Designing a minibinder against a Lentimonas protein

Let's begin with an isoleucine on a loop of our target, a greasy side chain at a site otherwise rich in arginines. The target is an unannotated protein, or perhaps one domain of it, from an unclassified Lentimonas, and our binder is a helical protein of 78 residues. The structures are computed, and every effect on binding is a prediction drawn from them, not a measurement.

The target sequence is: MILEPGETIFVASRRNFESDQRRHFVGTVERCTETTVRAIGYVFMMNLNKRFEKKPEKRTQIFSLIDSRIIINVLPSGASLDHIEYISQANRLYLCDGQDFIYDINEFRTG

The starting binder is: SNEEEEDWARDNAETIANTVLKLAKAKGLDLEKITFKTVKSLIKAHFGDAFEKELEKYLPYIYKKAKKIYRKKQAAAQ

Predicted structure:
Amino acid sequence: MILEPGETIFVASRRNFESDQRRHFVGTVERCTETTVRAIGYVFMMNLNKRFEKKPEKRTQIFSLIDSRIIINVLPSGASLDHIEYISQANRLYLCDGQDFIYDINEFRTG
Amino acid sequence: SNEEEEDWARDNAETIANTVLKLAKAKGLDLEKITFKTVKSLIKAHFGDAFEKELEKYLPYIYKKAKKIYRKKQAAAQ
């Protein structure tokens, strides 16, 4: 996989253990190599009602592309990162930016 | 806040610890006896700039997480 700075990515990872909290990350690639990524964006954490809640603080995520527990989707261009939210519509989970960007993430609704 | 920074460190430490274990296994290292120095070396070699800017202060969390993941996987295999 080849990532470019400026691309927006959705990241989901499998938990190692049931006690680990489920989380997603949506961010923009700041720097990358063939195998490593530094991205800045927002974390979504699963709450007690089994829904992902957006953490309000912008965060950095650093990871390696050799990590077999992560799945990275490169999102279409045009998303407004600062307005990224999750919406549920017709019992499916979508990533949206409050305007015309929408991306189906339902396969990751449980993590 | 301190809670948010700790959450960031713990969550990022897991994905990086998984990478460390994979790298160590690929090099034929004894995962039971992986050391802090080895973890630091593997991270520096693989992450380069990210190591210098972001990961160094989280090395203790990454090291502890890697050992915990390995131990729990070994216990589950019995």

That isoleucine is the target's Ile66, and the binder surrounds it with Thr19, Lys22 and Leu23 from helix 1 and His46 from helix 2. Nearby, binder Phe47 rests on the target's strands at Thr36, Ile62, Phe63 and Ser64. Binder Asp11 and Glu54 form salt bridges with target Arg23 and Arg38, respectively. Each variant is built on the best design so far and compared with it.

1. We change glutamate 4 to leucine, phenylalanine 47 to isoleucine and glutamate 54 to aspartate. This variant behaves as a severely compromised binder in the prediction, with no reliable placement on the target. Leu4 removes a charge that sat near target Glu57, but Ile47 gives up the broad ring lying on the strands, and Asp54 has less reach toward target Arg38. Either loss could matter, and we cannot separate them.

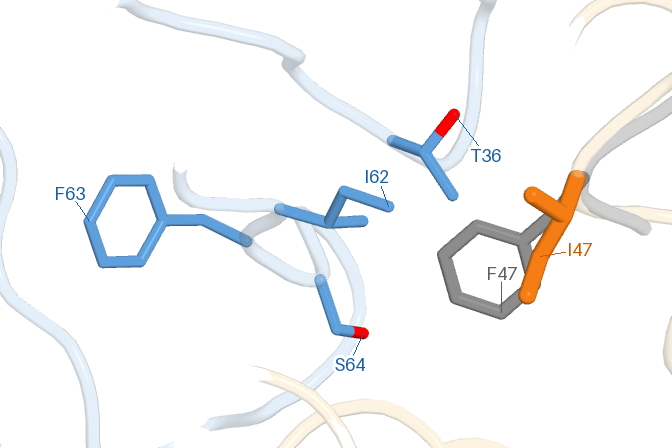
Phenylalanine 47 to isoleucine beside target Thr36, Ile62, Phe63 and Ser64, with the old side chain gray, the new one orange and target residues blue. Only one of the repeated predictions is pictured each time, with dashes for its possible hydrogen bonds; the text goes by what most predictions agree on, which may be fewer bonds.

2. If we change tryptophan 8 to tyrosine, threonine 19 to tyrosine and histidine 46 to leucine, binding is likely to be much poorer. Trp8 only grazed target Thr60, but Thr19 sat against target Ser64 and Ile66, where a tyrosine may be too bulky. Leucine also cannot make the hydrogen bond from His46 to target Ser64. The model finds no convincing complex, so these remain inferences.

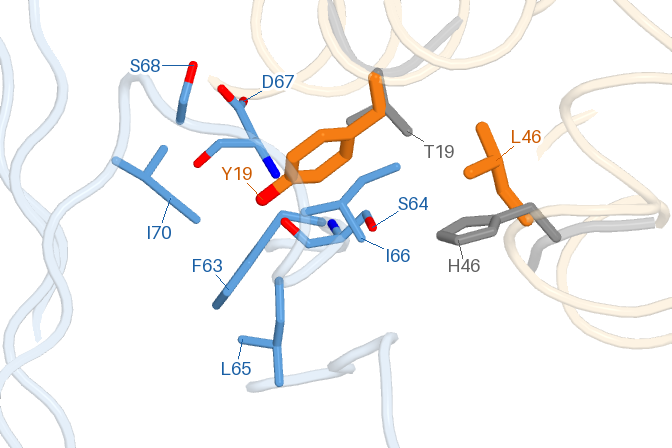
Threonine 19 to tyrosine and histidine 46 to leucine, laid onto the earlier design's pose near target Ser64, Ile66 and Asp67.

3. With asparagine 18 to glutamine, predicted binding comes out far weaker than for the best design so far. Asn18, on helix 1, hydrogen-bonded to target Asn16 and leaned on target Arg69. Glutamine offers the same amide one carbon farther out, yet the binder no longer docks reliably, which suggests that length matters here.

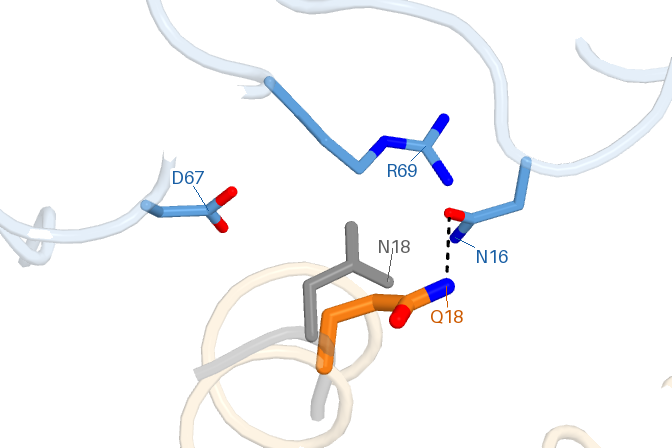
Asparagine 18 to glutamine near target Asn16, Asp67 and Arg69.

4. The variant with lysine 22 to alanine, glutamate 54 to lysine and isoleucine 69 to arginine is modelled as a badly compromised binder, without a dependable docked structure. Alanine removes most of the side chain that touched target Ile66, and the new arginine replaces a contact with target Asn16. Lys54 puts a positive charge where glutamate paired with target Arg38, so repulsion is one plausible contributor.

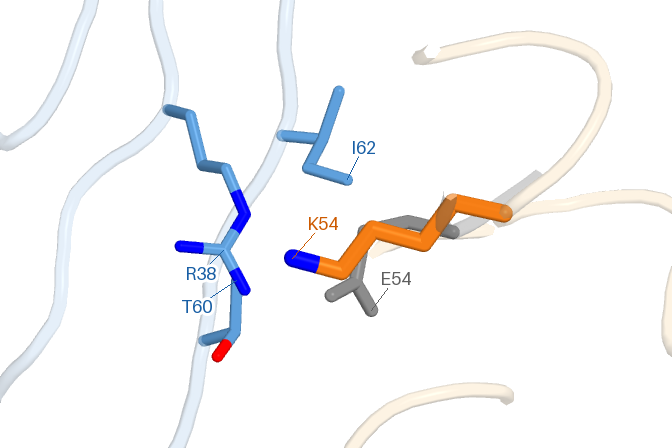
Glutamate 54 to lysine, laid onto the earlier design's pose near target Arg38, Thr60 and Ile62.

5. If we change alanine 66 to valine in the binder's helix 3, binding is expected to be poorer. Neither side chain keeps steady contact with the target, and binder Asp11 even gains a backbone hydrogen bond with target Gln61, so the contacts don't explain this. Valine suits helices less well than alanine and might disturb the binder's own fold.

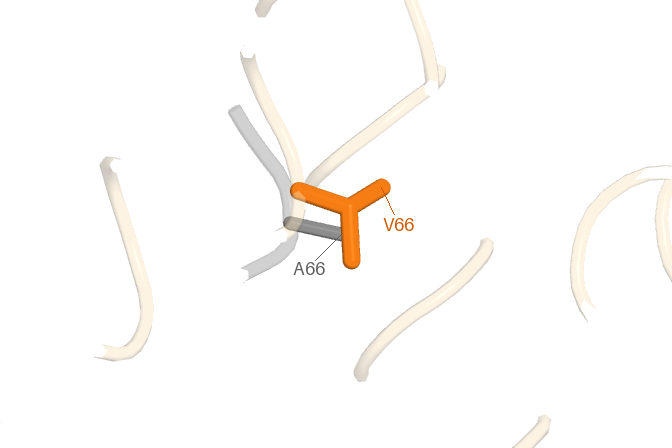
Alanine 66 to valine in the binder, with no target residue close enough to be drawn.

6. With glutamate 4 to methionine, threonine 15 to valine and glutamate 54 to leucine, computed binding comes out far weaker, and the binder's position is uncertain. Every change swaps a polar group for a hydrophobic one. Glu4 lay near target Glu57, Thr15 brushed target Ile62, Phe63 and Asp67, and Glu54 held the salt bridge to target Arg38. Leucine cannot keep that bridge, though we can't assign it the blame alone.

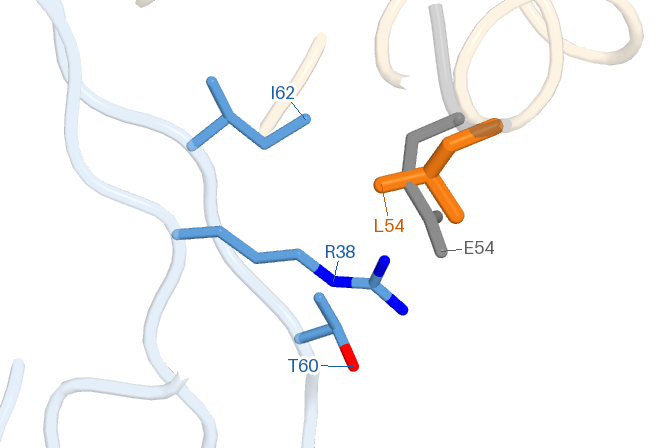
Glutamate 54 to leucine near target Arg38, Thr60 and Ile62.

7. The variant with lysine 22 to isoleucine behaves as a greatly improved binder in the prediction. Lys22 touched target Ile66 and hydrogen-bonded to its backbone. Ile22 gives up that bond and nestles against both Ile66 and Asp67, probably because a compact hydrophobic side chain suits this loop better than a flexible, charged one. Along helix 1, Glu14 gains a salt bridge with target Arg23, Thr15 settles on target Phe63, and Ile16 meets target Ile62. We carry Ile22 forward.

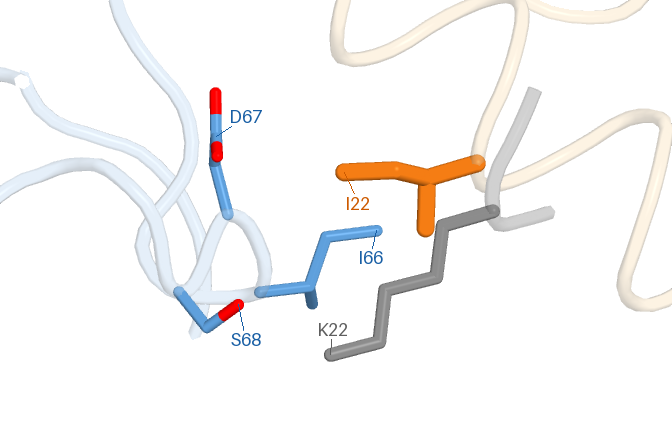
Lysine 22 to isoleucine beside target Ile66, Asp67 and Ser68.

8. If we change isoleucine 22 to tryptophan, phenylalanine 47 to leucine and aspartate 49 to alanine, binding is likely to be much poorer. Trp22 still reaches target Ile66 and Asp67, but Leu47 keeps Thr36 and Ser64 while losing Ile62 and Phe63. Ala49 drops a faint contact with target Arg31. Binder Ile16 and Leu23 also leave target Ile62 and Ile66, so lost hydrophobic packing may outweigh the new hydrogen bonds that appear.

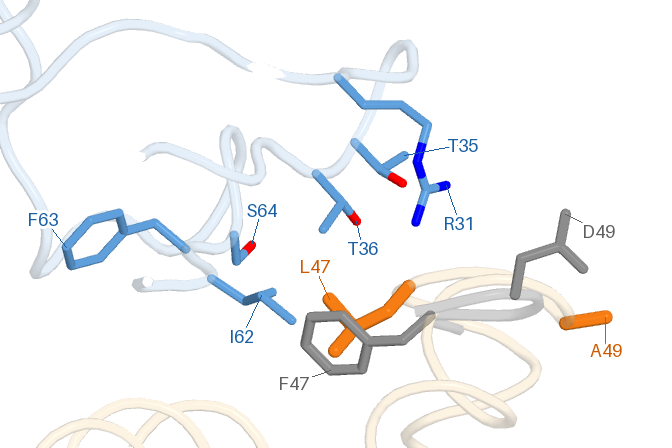
Phenylalanine 47 to leucine and aspartate 49 to alanine near target Arg31, Thr36, Ile62 and Phe63.

9. With aspartate 7 to glutamine, predicted binding comes out stronger than for the best design so far. Asp7, early in helix 1, had no lasting contact, whereas the longer, neutral glutamine lies against target Arg59. Binder Asp11 now touches Arg59 too, and hydrogen bonds form from Asp11 to target Gln61 and from Asn12 to the backbone of target Thr60. Closer pairing with this strand seems to outweigh losses that include the Glu14 salt bridge. We keep Gln7.

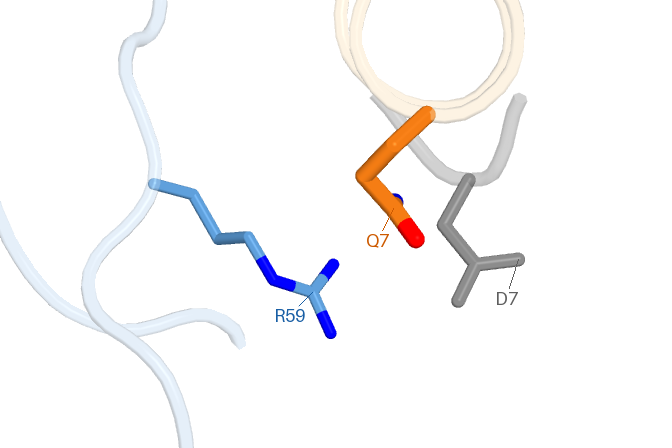
Aspartate 7 to glutamine beside target Arg59.

10. The variant with leucine 23 to tyrosine, lysine 53 to glutamate and leucine 55 to isoleucine is predicted to be a severely compromised binder. Tyr23 still touches target Ile66, and position 53 stays clear of the target, but Ile55 loses leucine's contact with target Ile62. The binder's loop gains contacts at target Arg31 while helix 1 loses its hydrogen bonds from Asp11 to target Arg23 and from Asn12 to target Gln61, perhaps reflecting an unfavorable shift.

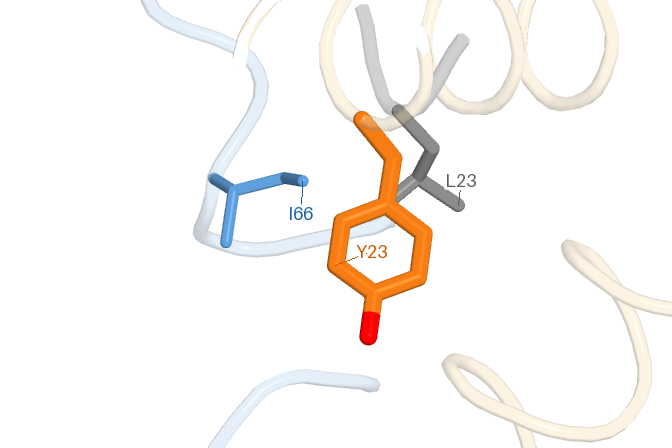
Leucine 23 to tyrosine beside target Ile66.

11. If we change isoleucine 16 to tyrosine, threonine 19 to aspartate and leucine 23 to valine, binding is expected to be far poorer, and no trustworthy complex emerges. Tyr16 adds bulk at target Ile62, Val23 shortens the reach to target Ile66, and Asp19 brings a charge up against that same hydrophobic residue. Any of these could be costly.

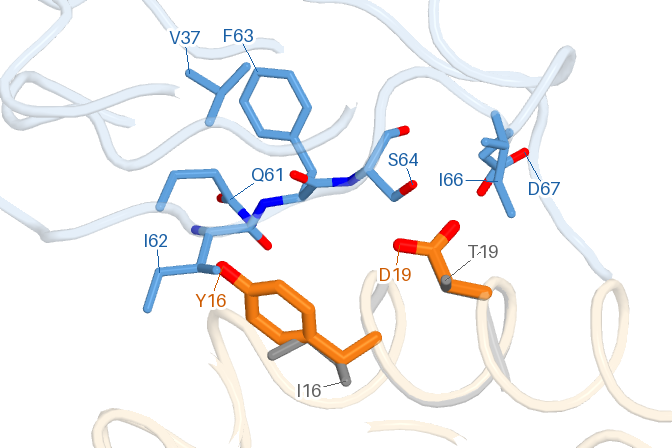
Threonine 19 to aspartate and isoleucine 16 to tyrosine, laid onto the earlier design's pose near target Ile62, Ser64 and Ile66.

12. With threonine 15 to aspartate, phenylalanine 47 to isoleucine and lysine 72 to methionine, modelled binding comes out far weaker. Ile47 retains target Thr36 and Ile62, and Met72 retains target Phe17. Asp15 trades packing on target Phe63 for salt bridges with target Arg23 and Arg69, while binder Asp11 loses its hold on Arg23 and Arg59. The aspartates may compete for Arg23, a reminder that new salt bridges need not mean a net gain.

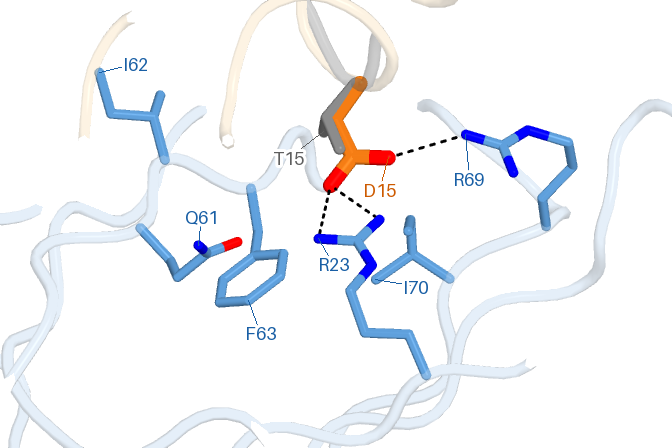
Threonine 15 to aspartate near target Arg23, Phe63 and Arg69.

13. The variant with isoleucine 16 to valine behaves, in the prediction, as a binder roughly equivalent to the best design so far. One carbon shorter, valine only skims target Ile62, so that contact appears to contribute little. Ile16 stays.

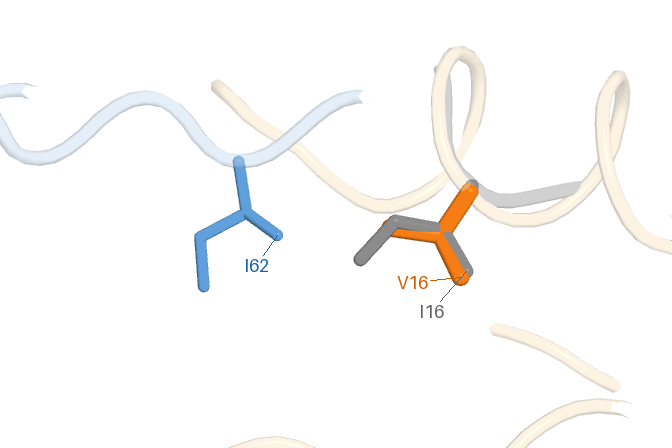
Isoleucine 16 to valine beside target Ile62.

14. If we change tryptophan 8 to proline, binding is likely to be poorer. Trp8 lay against target Ile62, while proline touches Arg59 instead, and the backbone hydrogen bonds linking binder Asp11 and Asn12 with target Gln61 and Thr60 disappear. Proline lacks both a large aromatic surface and a backbone NH, so it may weaken the packing and distort helix 1.

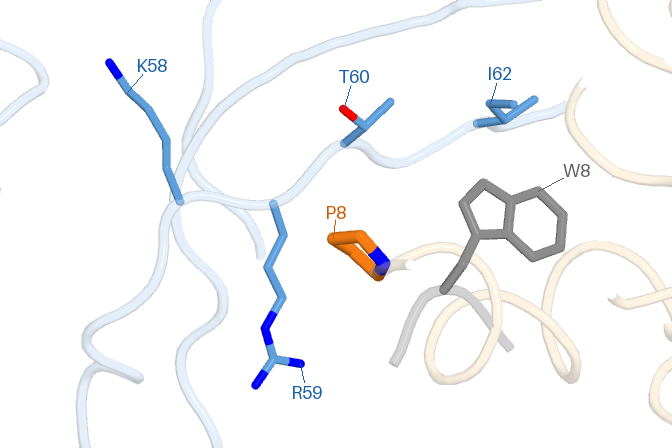
Tryptophan 8 to proline near target Arg59, Thr60 and Ile62.

15. With isoleucine 22 to threonine, histidine 46 to glutamine and aspartate 49 to threonine, predicted binding comes out far weaker, with no settled docking. Asp49 had no regular partner, but the other changes both border target Ile66. Thr22 is smaller and more polar than isoleucine, and Gln46 replaces the ring that touched Ile66 and hydrogen-bonded to target Ser64. Weaker support around that loop is a reasonable guess.

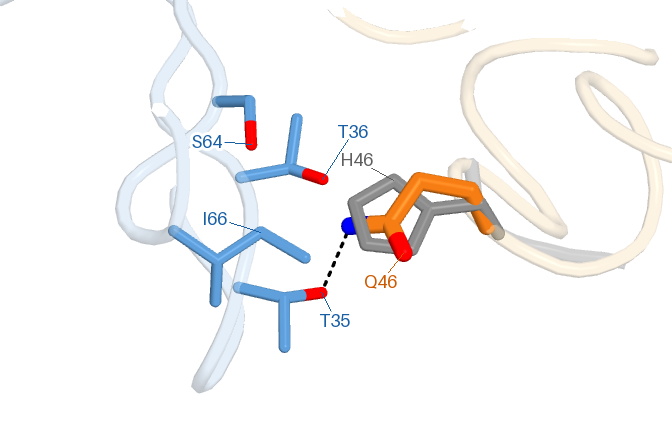
Histidine 46 to glutamine near target Thr36, Ser64 and Ile66.

16. The variant with threonine 15 to asparagine, alanine 50 to valine and leucine 55 to glutamate is modelled as an improved binder. Asn15 exchanges packing on target Phe63 for a hydrogen bond to target Arg69. In the binder's loop, where alanine had no firm contact, Val50 lies against target Arg31, Thr36 and Arg38 and makes a backbone hydrogen bond with Arg38. Glu55 leaves target Ile62 and takes over the Arg38 salt bridge from Glu54. The changes share the credit, and we keep them all.

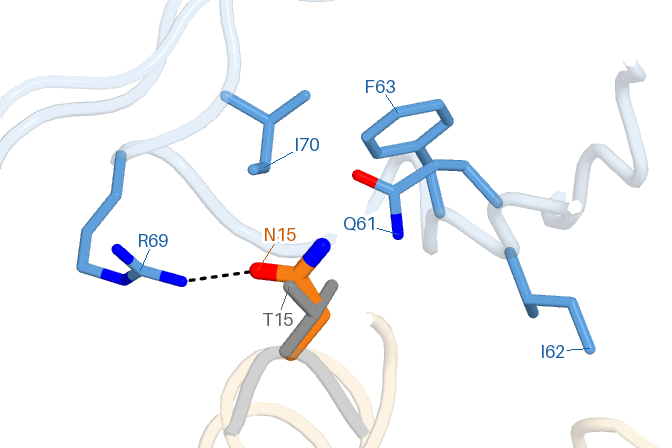
Threonine 15 to asparagine near target Phe63 and Arg69.

That gives us the best design overall, carrying Gln7, Asn15, Ile22, Val50 and Glu55. It has a confidently modelled interface and is predicted to bind far better than the starting design.

Its sequence is: SNEEEEQWARDNAENIANTVLILAKAKGLDLEKITFKTVKSLIKAHFGDVFEKEEEKYLPYIYKKAKKIYRKKQAAAQ

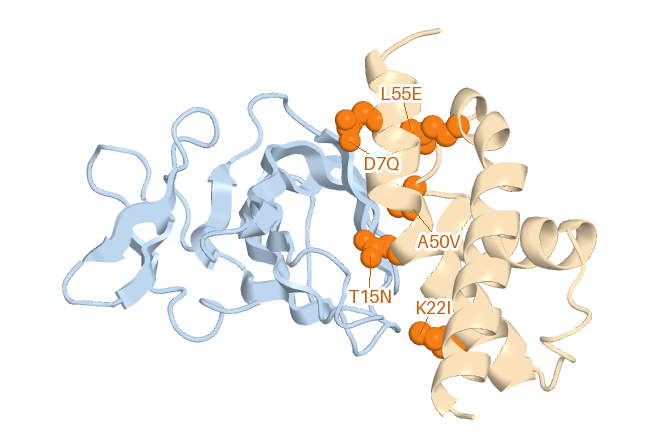
The whole final complex, with the target pale blue, the binder pale orange and side chains that differ from the start as orange spheres.

So what does this target want? The predictions favor compact hydrophobic packing around its Ile66, above all from binder Ile22, supported by Thr19, Leu23 and His46. Along the target's strand from Arg59 to Ile62, they favor Gln7 and an aromatic Trp8, with Asp11 and Asn12 supplying polar bonds. Binder Phe47 covers target Thr36, Ile62 and Ser64, and a short amide at position 18 reaches target Asn16. Acids at binder positions 11 and 55 meet the target's arginines, alongside a neutral Asn15 and a hydrophobic Val50, although the evidence for positions 15, 50 and 55 comes only as a group.

The predictions argue against proline at binder position 8, glutamine at 18 and valine at 66. More tentatively, since these came in combinations, they discourage bulk or charge at 19, aspartate at 15, replacing the rings at 46 and 47, and leaving target Arg38 without an acidic partner.